The target is a DUF4440 domain-containing protein from Actinomycetes.

Target sequence: MRENDEVGQVLELERQLQRAETRRDRSRLVALLADDFVEIGASGVVWTKQSILELLGGESTADGIIEVHDLSGRILDVGVVLVQWTSRRSGRRARRSSIWRRTSDGWELVHHQGTPVVDGPPDRTG

Starting binder sequence: DLTEEEEKALAQKEGKEAAEAAVRLFKAGDKENAKKEAKKYLRIRRESPYAPDELYEQVQRVMQN

In silico complex, binder last:
């Protein structure tokens, strides 16, 4: 029961992070991102909490809505949840993984990585 | 949805334009607009594996100054 509540809480936090109002809200982002947060970007560049906060401060409505598809989560250990989902934004898709860690006050995002999905022929080879 | 060829062409074109604009504006002393273009390039690089990388270090210098 408590474990199902925790996964549900984390999935809602992942959805909230994708909303434009949250991504424009610096104090909310500071609360949700771990101080040791790391993201691996699509080009392989490593982003820290500080560099992500600086970058997202320049986002505009022209950047498009991030759609969240196939969102799921599972407990890896006490206080550690893996979240997986597929994003769609401006014609781009990516399969994403996030790791969330419990804190005294809630949950914080520790790691995020997305792998672009290339829309080639409909048949898959991998 | 974009094909791989379309995404590559778009990321390279927009990334190159933004990175070159950032460097040009920085050299001209327009640091505010240089940072706007630098952030545009970095957002493209964050979201696409095809963004050009030859000006990356120069763009990072723009962000740091």
């Amino acid at each position: 029961m408590r474990e199902n509540d925790e996964v549900g809480q984390v999935l809602e936090l992942e959805r909230q992070l994708q909303r434009a109002e949250t991504r424009r809200d610096r104090s909310r982002l500071v609360a949700l991102l771990a101080d040791d947060f790391v993201e691996i970007g699509a080009s392989g560049v490593v982003w820290t909490k500080q560099s992500i906060l600086e970058l997202l401060g320049g986002e505009s409505t022209a950047d498009g809505i991030i759609e969240v598809h196939d969102l799921s989560g599972r407990i890896l250990d006490v206080g550690v949840v893996l979240v997986q989902w597929t994003s769609r934004r401006s014609g781009r898709r990516a399969r994403r993984s996030s790791i969330w860690r419990r804190t005294s006050d809630g949950w914080e995002l520790v790691h995020h990585q997305g792998t672009p999905v290339v829309d080639g022929p409909p048949d898959r080879t991998g | 949805d974009l094909t791989e060829e379309e995404e590559k062409a778009l990321a390279q074109k927009e990334g190159k334009e933004a990175a070159e604009a950032a460097v040009r504006l920085f050299k001209a002393g327009d640091k505010e607009n240089a940072k706007k273009e630098a952030k545009k390039y970095l957002r493209i690089r964050r979201e696409s594996p095809y963004a050009p990388d030859e000006l990356y270090e120069q763009v990072q210098r723009v962000m740091q100054n």

All structures and outcomes here are computed predictions, untested by experiment.

What does E4L+Y56R do to the strength of the complex?

Result: Nothing notable is predicted, so the starting design remains the baseline. In the binder's first helix, leucine 4 rests against target V118 just as glutamate did. In its third helix, arginine 56 gives up the tyrosine's contact with target V45, apparently at little cost.

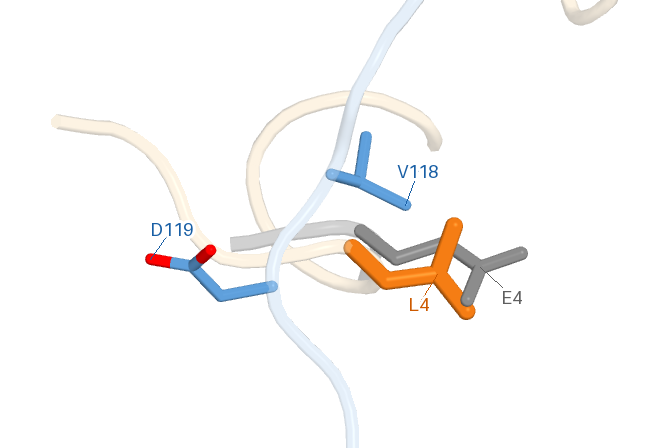
E4L beside target V118 and D119, with the old side chain gray, the new one orange and target residues blue. Dashes in these pictures mark polar contacts in a single prediction; the description keeps to bonds found in a majority of the models.

Could K39P+E47K+M63L boost the binder's affinity for the target?

Result: No, it is predicted to reduce binding sharply, and the baseline stays. The mutant has no reliable placement on the target. Proline may disrupt the binder's second helix, while lysine 47 puts a positive charge where glutamate paired with target R96. Replacing M63, which lay against target E54, could also contribute.

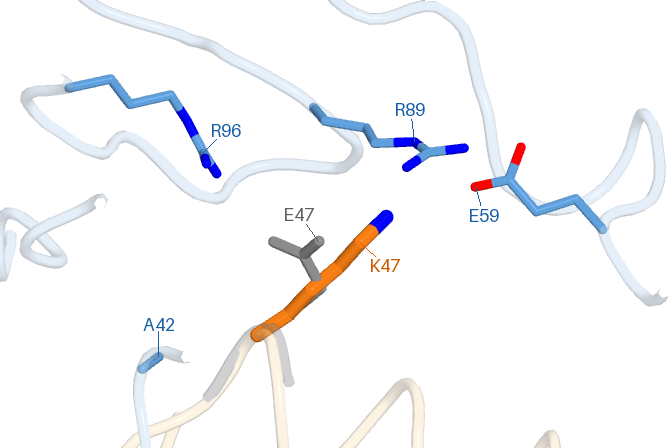
E47K laid onto the baseline pose, with target A42, E59, R89 and R96.

If you tried L2Q+E7Y+E47W, what outcome would you anticipate?

Result: Essentially no change in predicted binding, and the baseline stands. The binder's N-terminal loop loses its links to target G91 and R88. Tyrosine 7 still leans on target R92, but binder E4 takes over the salt bridge. Tryptophan 47 trades the bridge to target R96 for packing against I66 and R89, which may offset that loss.

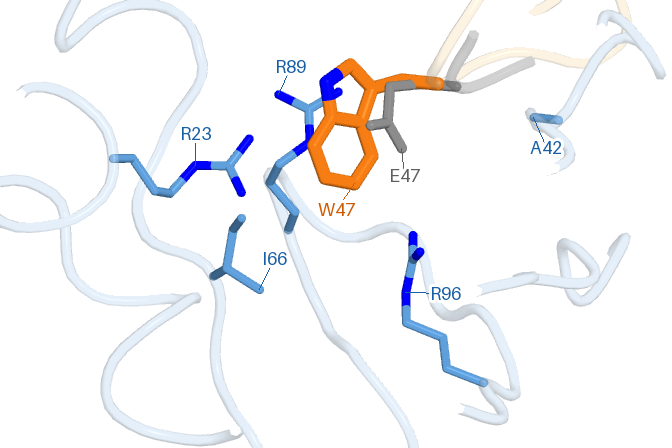
E47W with target I66, R89 and R96.

How does T3N+E7H+R46Q affect the complex?

Result: It is predicted to weaken it greatly, so we keep the baseline. No dependable pose emerges. Binder T3 only grazed the target, but E7 paired with target R92, and R46 paired with target E39 while lying against W47 and I52. Removing both charges is a plausible cause.

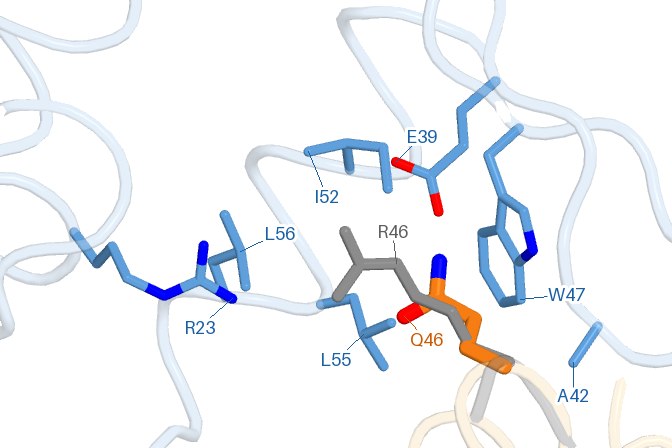
R46Q laid onto the baseline pose, with target E39, A42, W47 and I52.

Could L2N+K39N raise affinity?

Result: Yes, it is predicted to boost binding, and this mutant becomes the baseline. Binder K39 only brushed target E54 and L55, whereas asparagine hydrogen-bonds to their backbone and nestles against L55. Its short amide seems well suited to this edge of a target helix. Binder position 2 also switches its backbone hydrogen bond from target G91 to D119, so the credit cannot be divided.

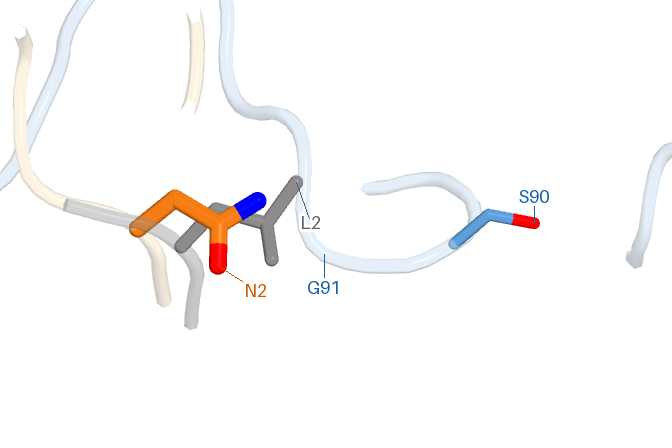
L2N near target S90 and G91.

What would you expect from E7D+N39K+R43L?

Result: A predicted decline, leaving the baseline in place. Aspartate 7 keeps the salt bridge to target R92. Leucine 43 still contacts target L55 and E59, but loses arginine's bonds to G58 and D63. Lysine 39 bonds to the backbone of target L56 instead of E54 and L55, and giving up asparagine's fit may be the cost.

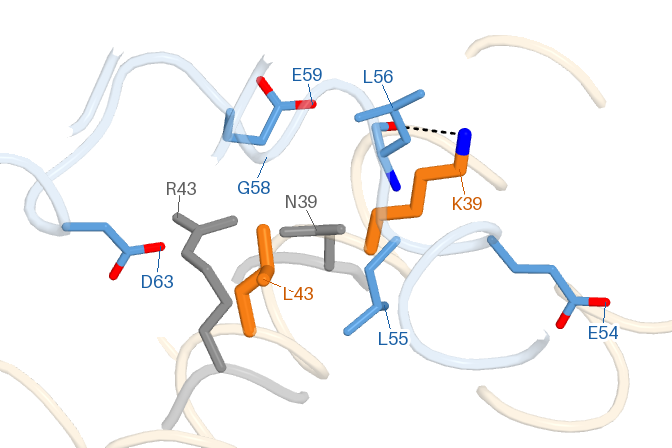
N39K and R43L with target E54, L55, L56, G58, E59 and D63.

What does R45T+R46H+Y56W do to binding strength?

Result: It weakens it severely in the model, and the baseline holds. The mutant finds no convincing pose. Binder R45 and Y56 both touched target V45, and R46 paired with target E39. Histidine, shorter and mostly neutral, probably cannot take arginine's place, though any of these mutations could matter.

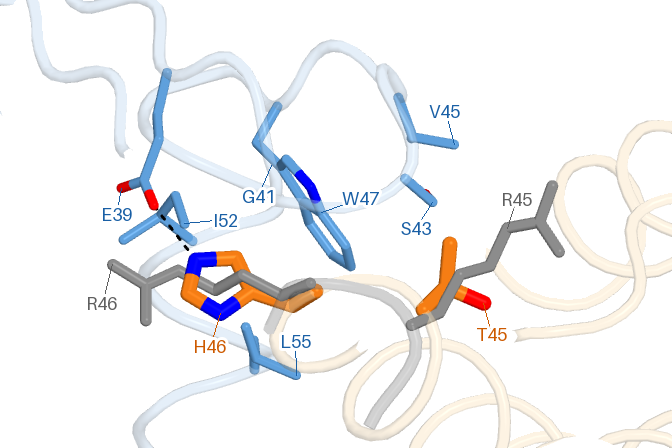
R46H and R45T laid onto the baseline pose, with target E39, S43, V45 and W47.

Could N2L+R43L+R45V tighten binding?

Result: Yes, it is expected to, and we adopt it as the baseline. Leucine 2 restores the backbone bond to target G91. Valine 45 keeps the backbone bond to target S43 and offers target V45 a compact nonpolar partner. Leucine 43 stays against target L55 and E59 while shedding arginine's polar bonds. The contacts alone do not explain the gain, though carrying less positive charge toward an arginine-rich target may help.

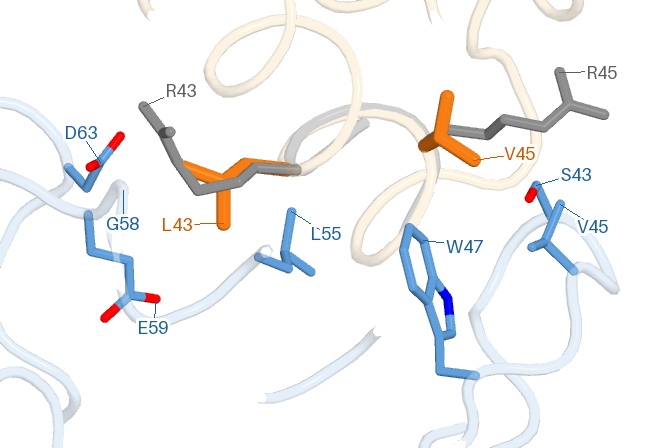
R43L and R45V with target S43, V45, L55, E59 and D63.

If you tried N39S+L42F+L43Y, what would you anticipate?

Result: A steep predicted decline, so the baseline is unchanged. Serine 39 preserves the bond to the target's L55 backbone. Phenylalanine 42 touches target L55 as well as W47, while tyrosine 43 leaves L55 and E59 for R89. Perhaps two neighboring aromatic rings fit this surface less well than two leucines.

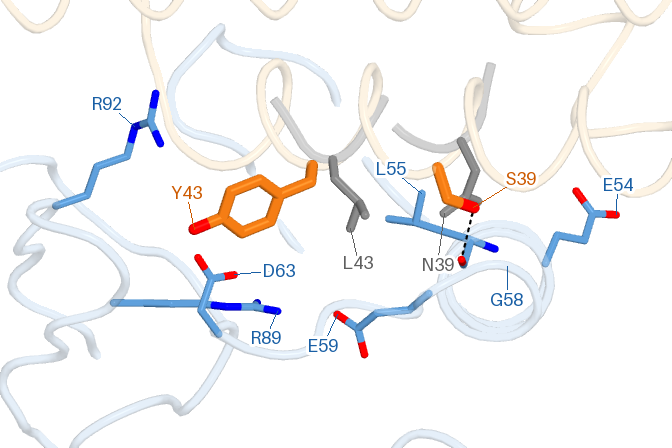
N39S and L43Y with target L55, G58, E59 and R89.

What does L10G+R46K+E47M do to the complex?

Result: It is expected to weaken it drastically, and we stay with the baseline. There is no trustworthy pose to inspect. Binder L10 hardly reached target R92, but glycine could loosen the first helix. Methionine 47 cannot form the salt bridge to target R96, whereas lysine 46 at least retains its charge.

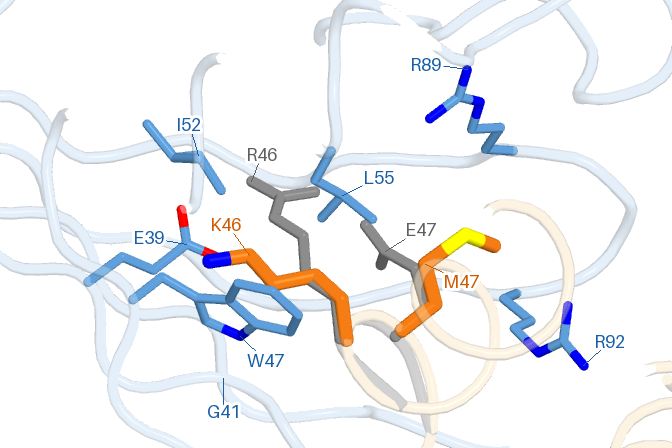
R46K and E47M laid onto the baseline pose, with target E39, W47, L55 and R89.

Could E4P+E7D+R46K increase affinity?

Result: Yes, the computed binding improves, giving a new baseline. Proline 4 keeps the contact with target V118, and aspartate 7 the bridge to R92. Lysine 46 still pairs with target E39 and lies against W47 and L55, but adds I52 and no longer sits near the like-charged R89. That may help, as may proline steadying the start of the helix. Evidently lysine 46 was not sufficient to cause the previous mutant's drop.

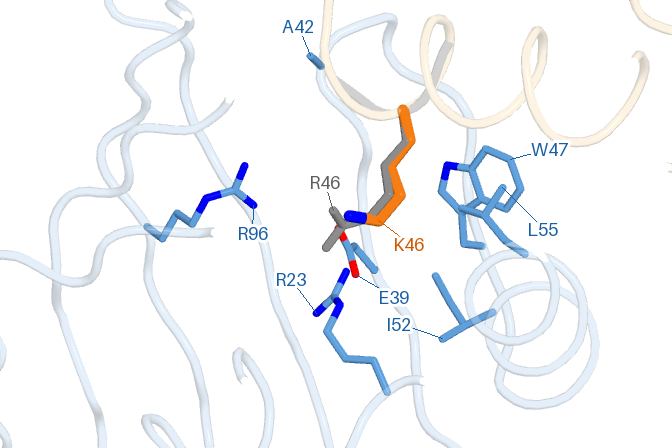
R46K with target E39, A42, W47, I52 and L55.

What outcome would you expect from D7T+V45M+Y56W?

Result: A large predicted decline, and the baseline stays. The binder shifts on the target. Threonine 7 loses hold of target R92, and binder L2 no longer packs there. Methionine 45 keeps backbone bonding to target S43 but leaves target V45, which tryptophan 56 still touches. Losing the grip on R92 may contribute.

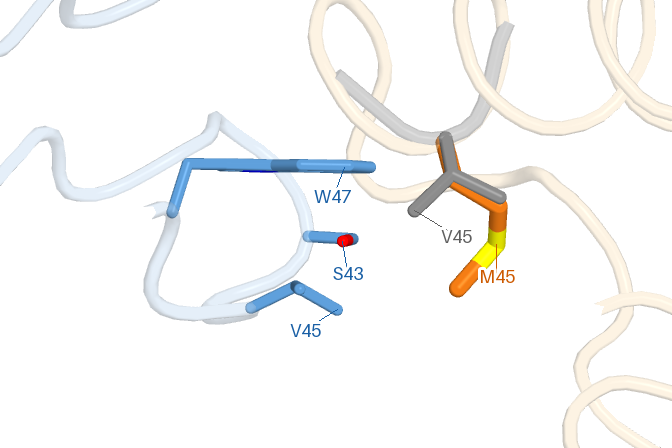
V45M with target S43, V45 and W47.

What does D1E+V45Y do to the strength of the complex?

Result: It weakens it, by prediction, so we retain the baseline. Glutamate 1 preserves the salt bridge to target R88 but loses contact with R93. Tyrosine 45 lies against target S43 and V45 without the backbone hydrogen bond to S43, suggesting that the ring fits awkwardly.

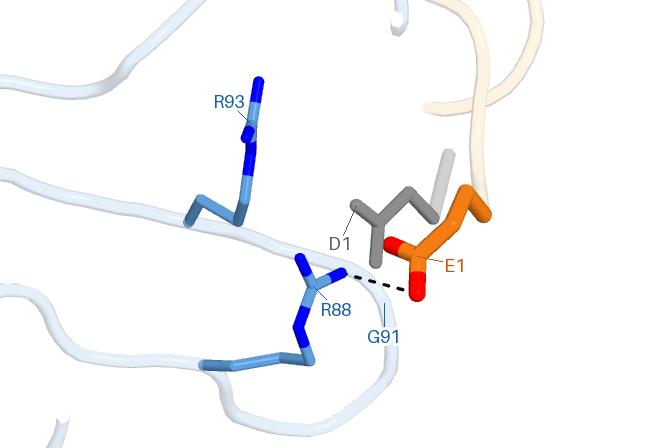
D1E with target R88, G91 and R93.

Could L43H+Y50F strengthen binding?

Result: No, it is predicted to reduce binding greatly, and the baseline stands. The model cannot place this mutant with confidence. Binder L43 lay against target L55 and D63, where a polar ring may fit poorly. Binder Y50 had no lasting target contact, so any effect of removing its hydroxyl may be indirect.

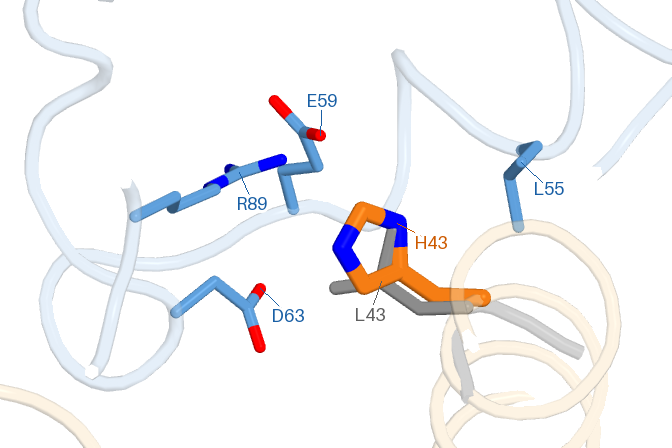
L43H laid onto the baseline pose, with target L55, E59, D63 and R89.

If you tried D1N+N39L+K46F, what would you anticipate?

Result: A decline in predicted binding, so the baseline remains. Asparagine 1 loses the bridge to target R88, and leucine 39 cannot hydrogen-bond to the backbone of target L55 and G58. Phenylalanine 46 still packs against target W47, I52 and L55, but cannot pair with E39. Binder E47 also loses its bridge to target R96. Packing alone seems not to replace these polar links.

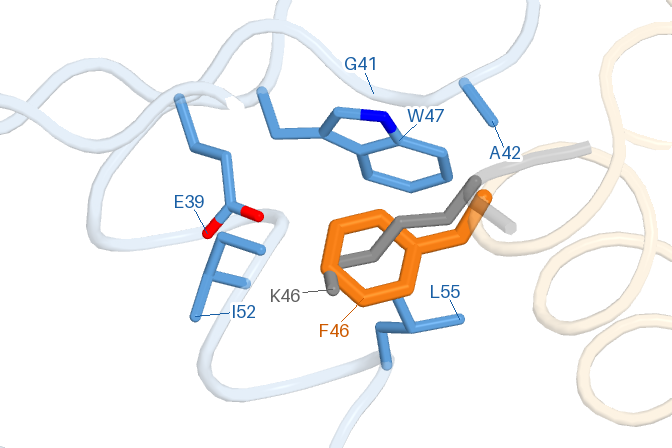
K46F with target E39, A42, W47, I52 and L55.

What does A11Q+N39L+V45M do to binding?

Result: The prediction is weaker binding, and the baseline is kept. Glutamine 11 reaches target R92, which alanine only skimmed, and binder E14 gains a bridge there. However, leucine 39 again forfeits its hydrogen bonds, methionine 45 leaves target V45, and the binder's N-terminus loses its bonds to target R88 and G91. These losses presumably outweigh the gains.

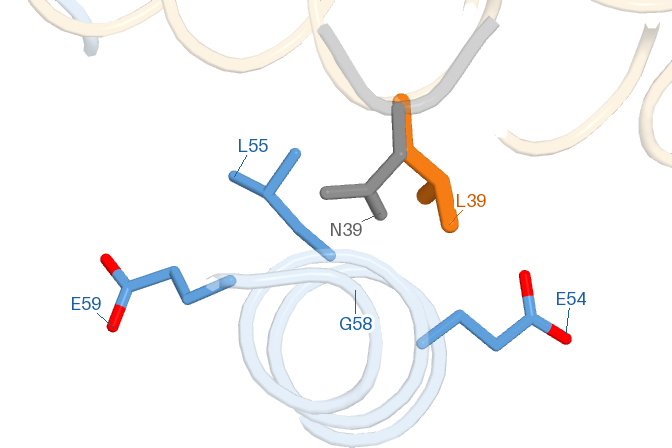
N39L with target E54, L55, G58 and E59.

The best design overall carries E4P+E7D+K39N+R43L+R45V+R46K and is predicted to bind far better than the start.

Final binder sequence: DLTPEEDKALAQKEGKEAAEAAVRLFKAGDKENAKKEANKYLLIVKESPYAPDELYEQVQRVMQN

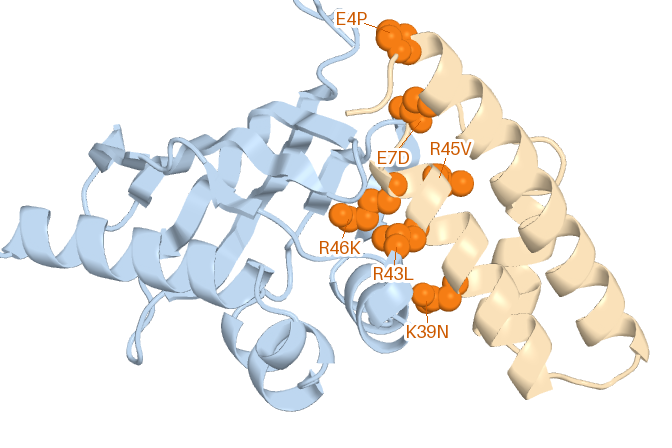
The final complex, with the target pale blue, the binder pale orange and side chains that differ from the start as orange spheres.

What, then, does this target want? Mutations always came in groups, so each preference is an inference. The predictions favor an interface centered on the binder's second helix. Position 46 suits a long, positive side chain, lysine or arginine, that pairs with target E39 while lying against W47, I52 and L55. Position 39 suits asparagine, which bonds to the target backbone around L55. Modest nonpolar side chains suit positions 42, 43 and 45, with leucines against target W47 and L55 and valine against target V45.

Around this center, the predictions favor acidic binder residues facing target arginines: D1 with R88, D7 with R92 and E47 with R96, although a mutant with aromatics at 7 and 47 holds level. They disfavor neutral residues at 46, leucine at 39, rings at 43, methionine or tyrosine at 45, a positive charge at 47, and proline or glycine in the middle of a helix.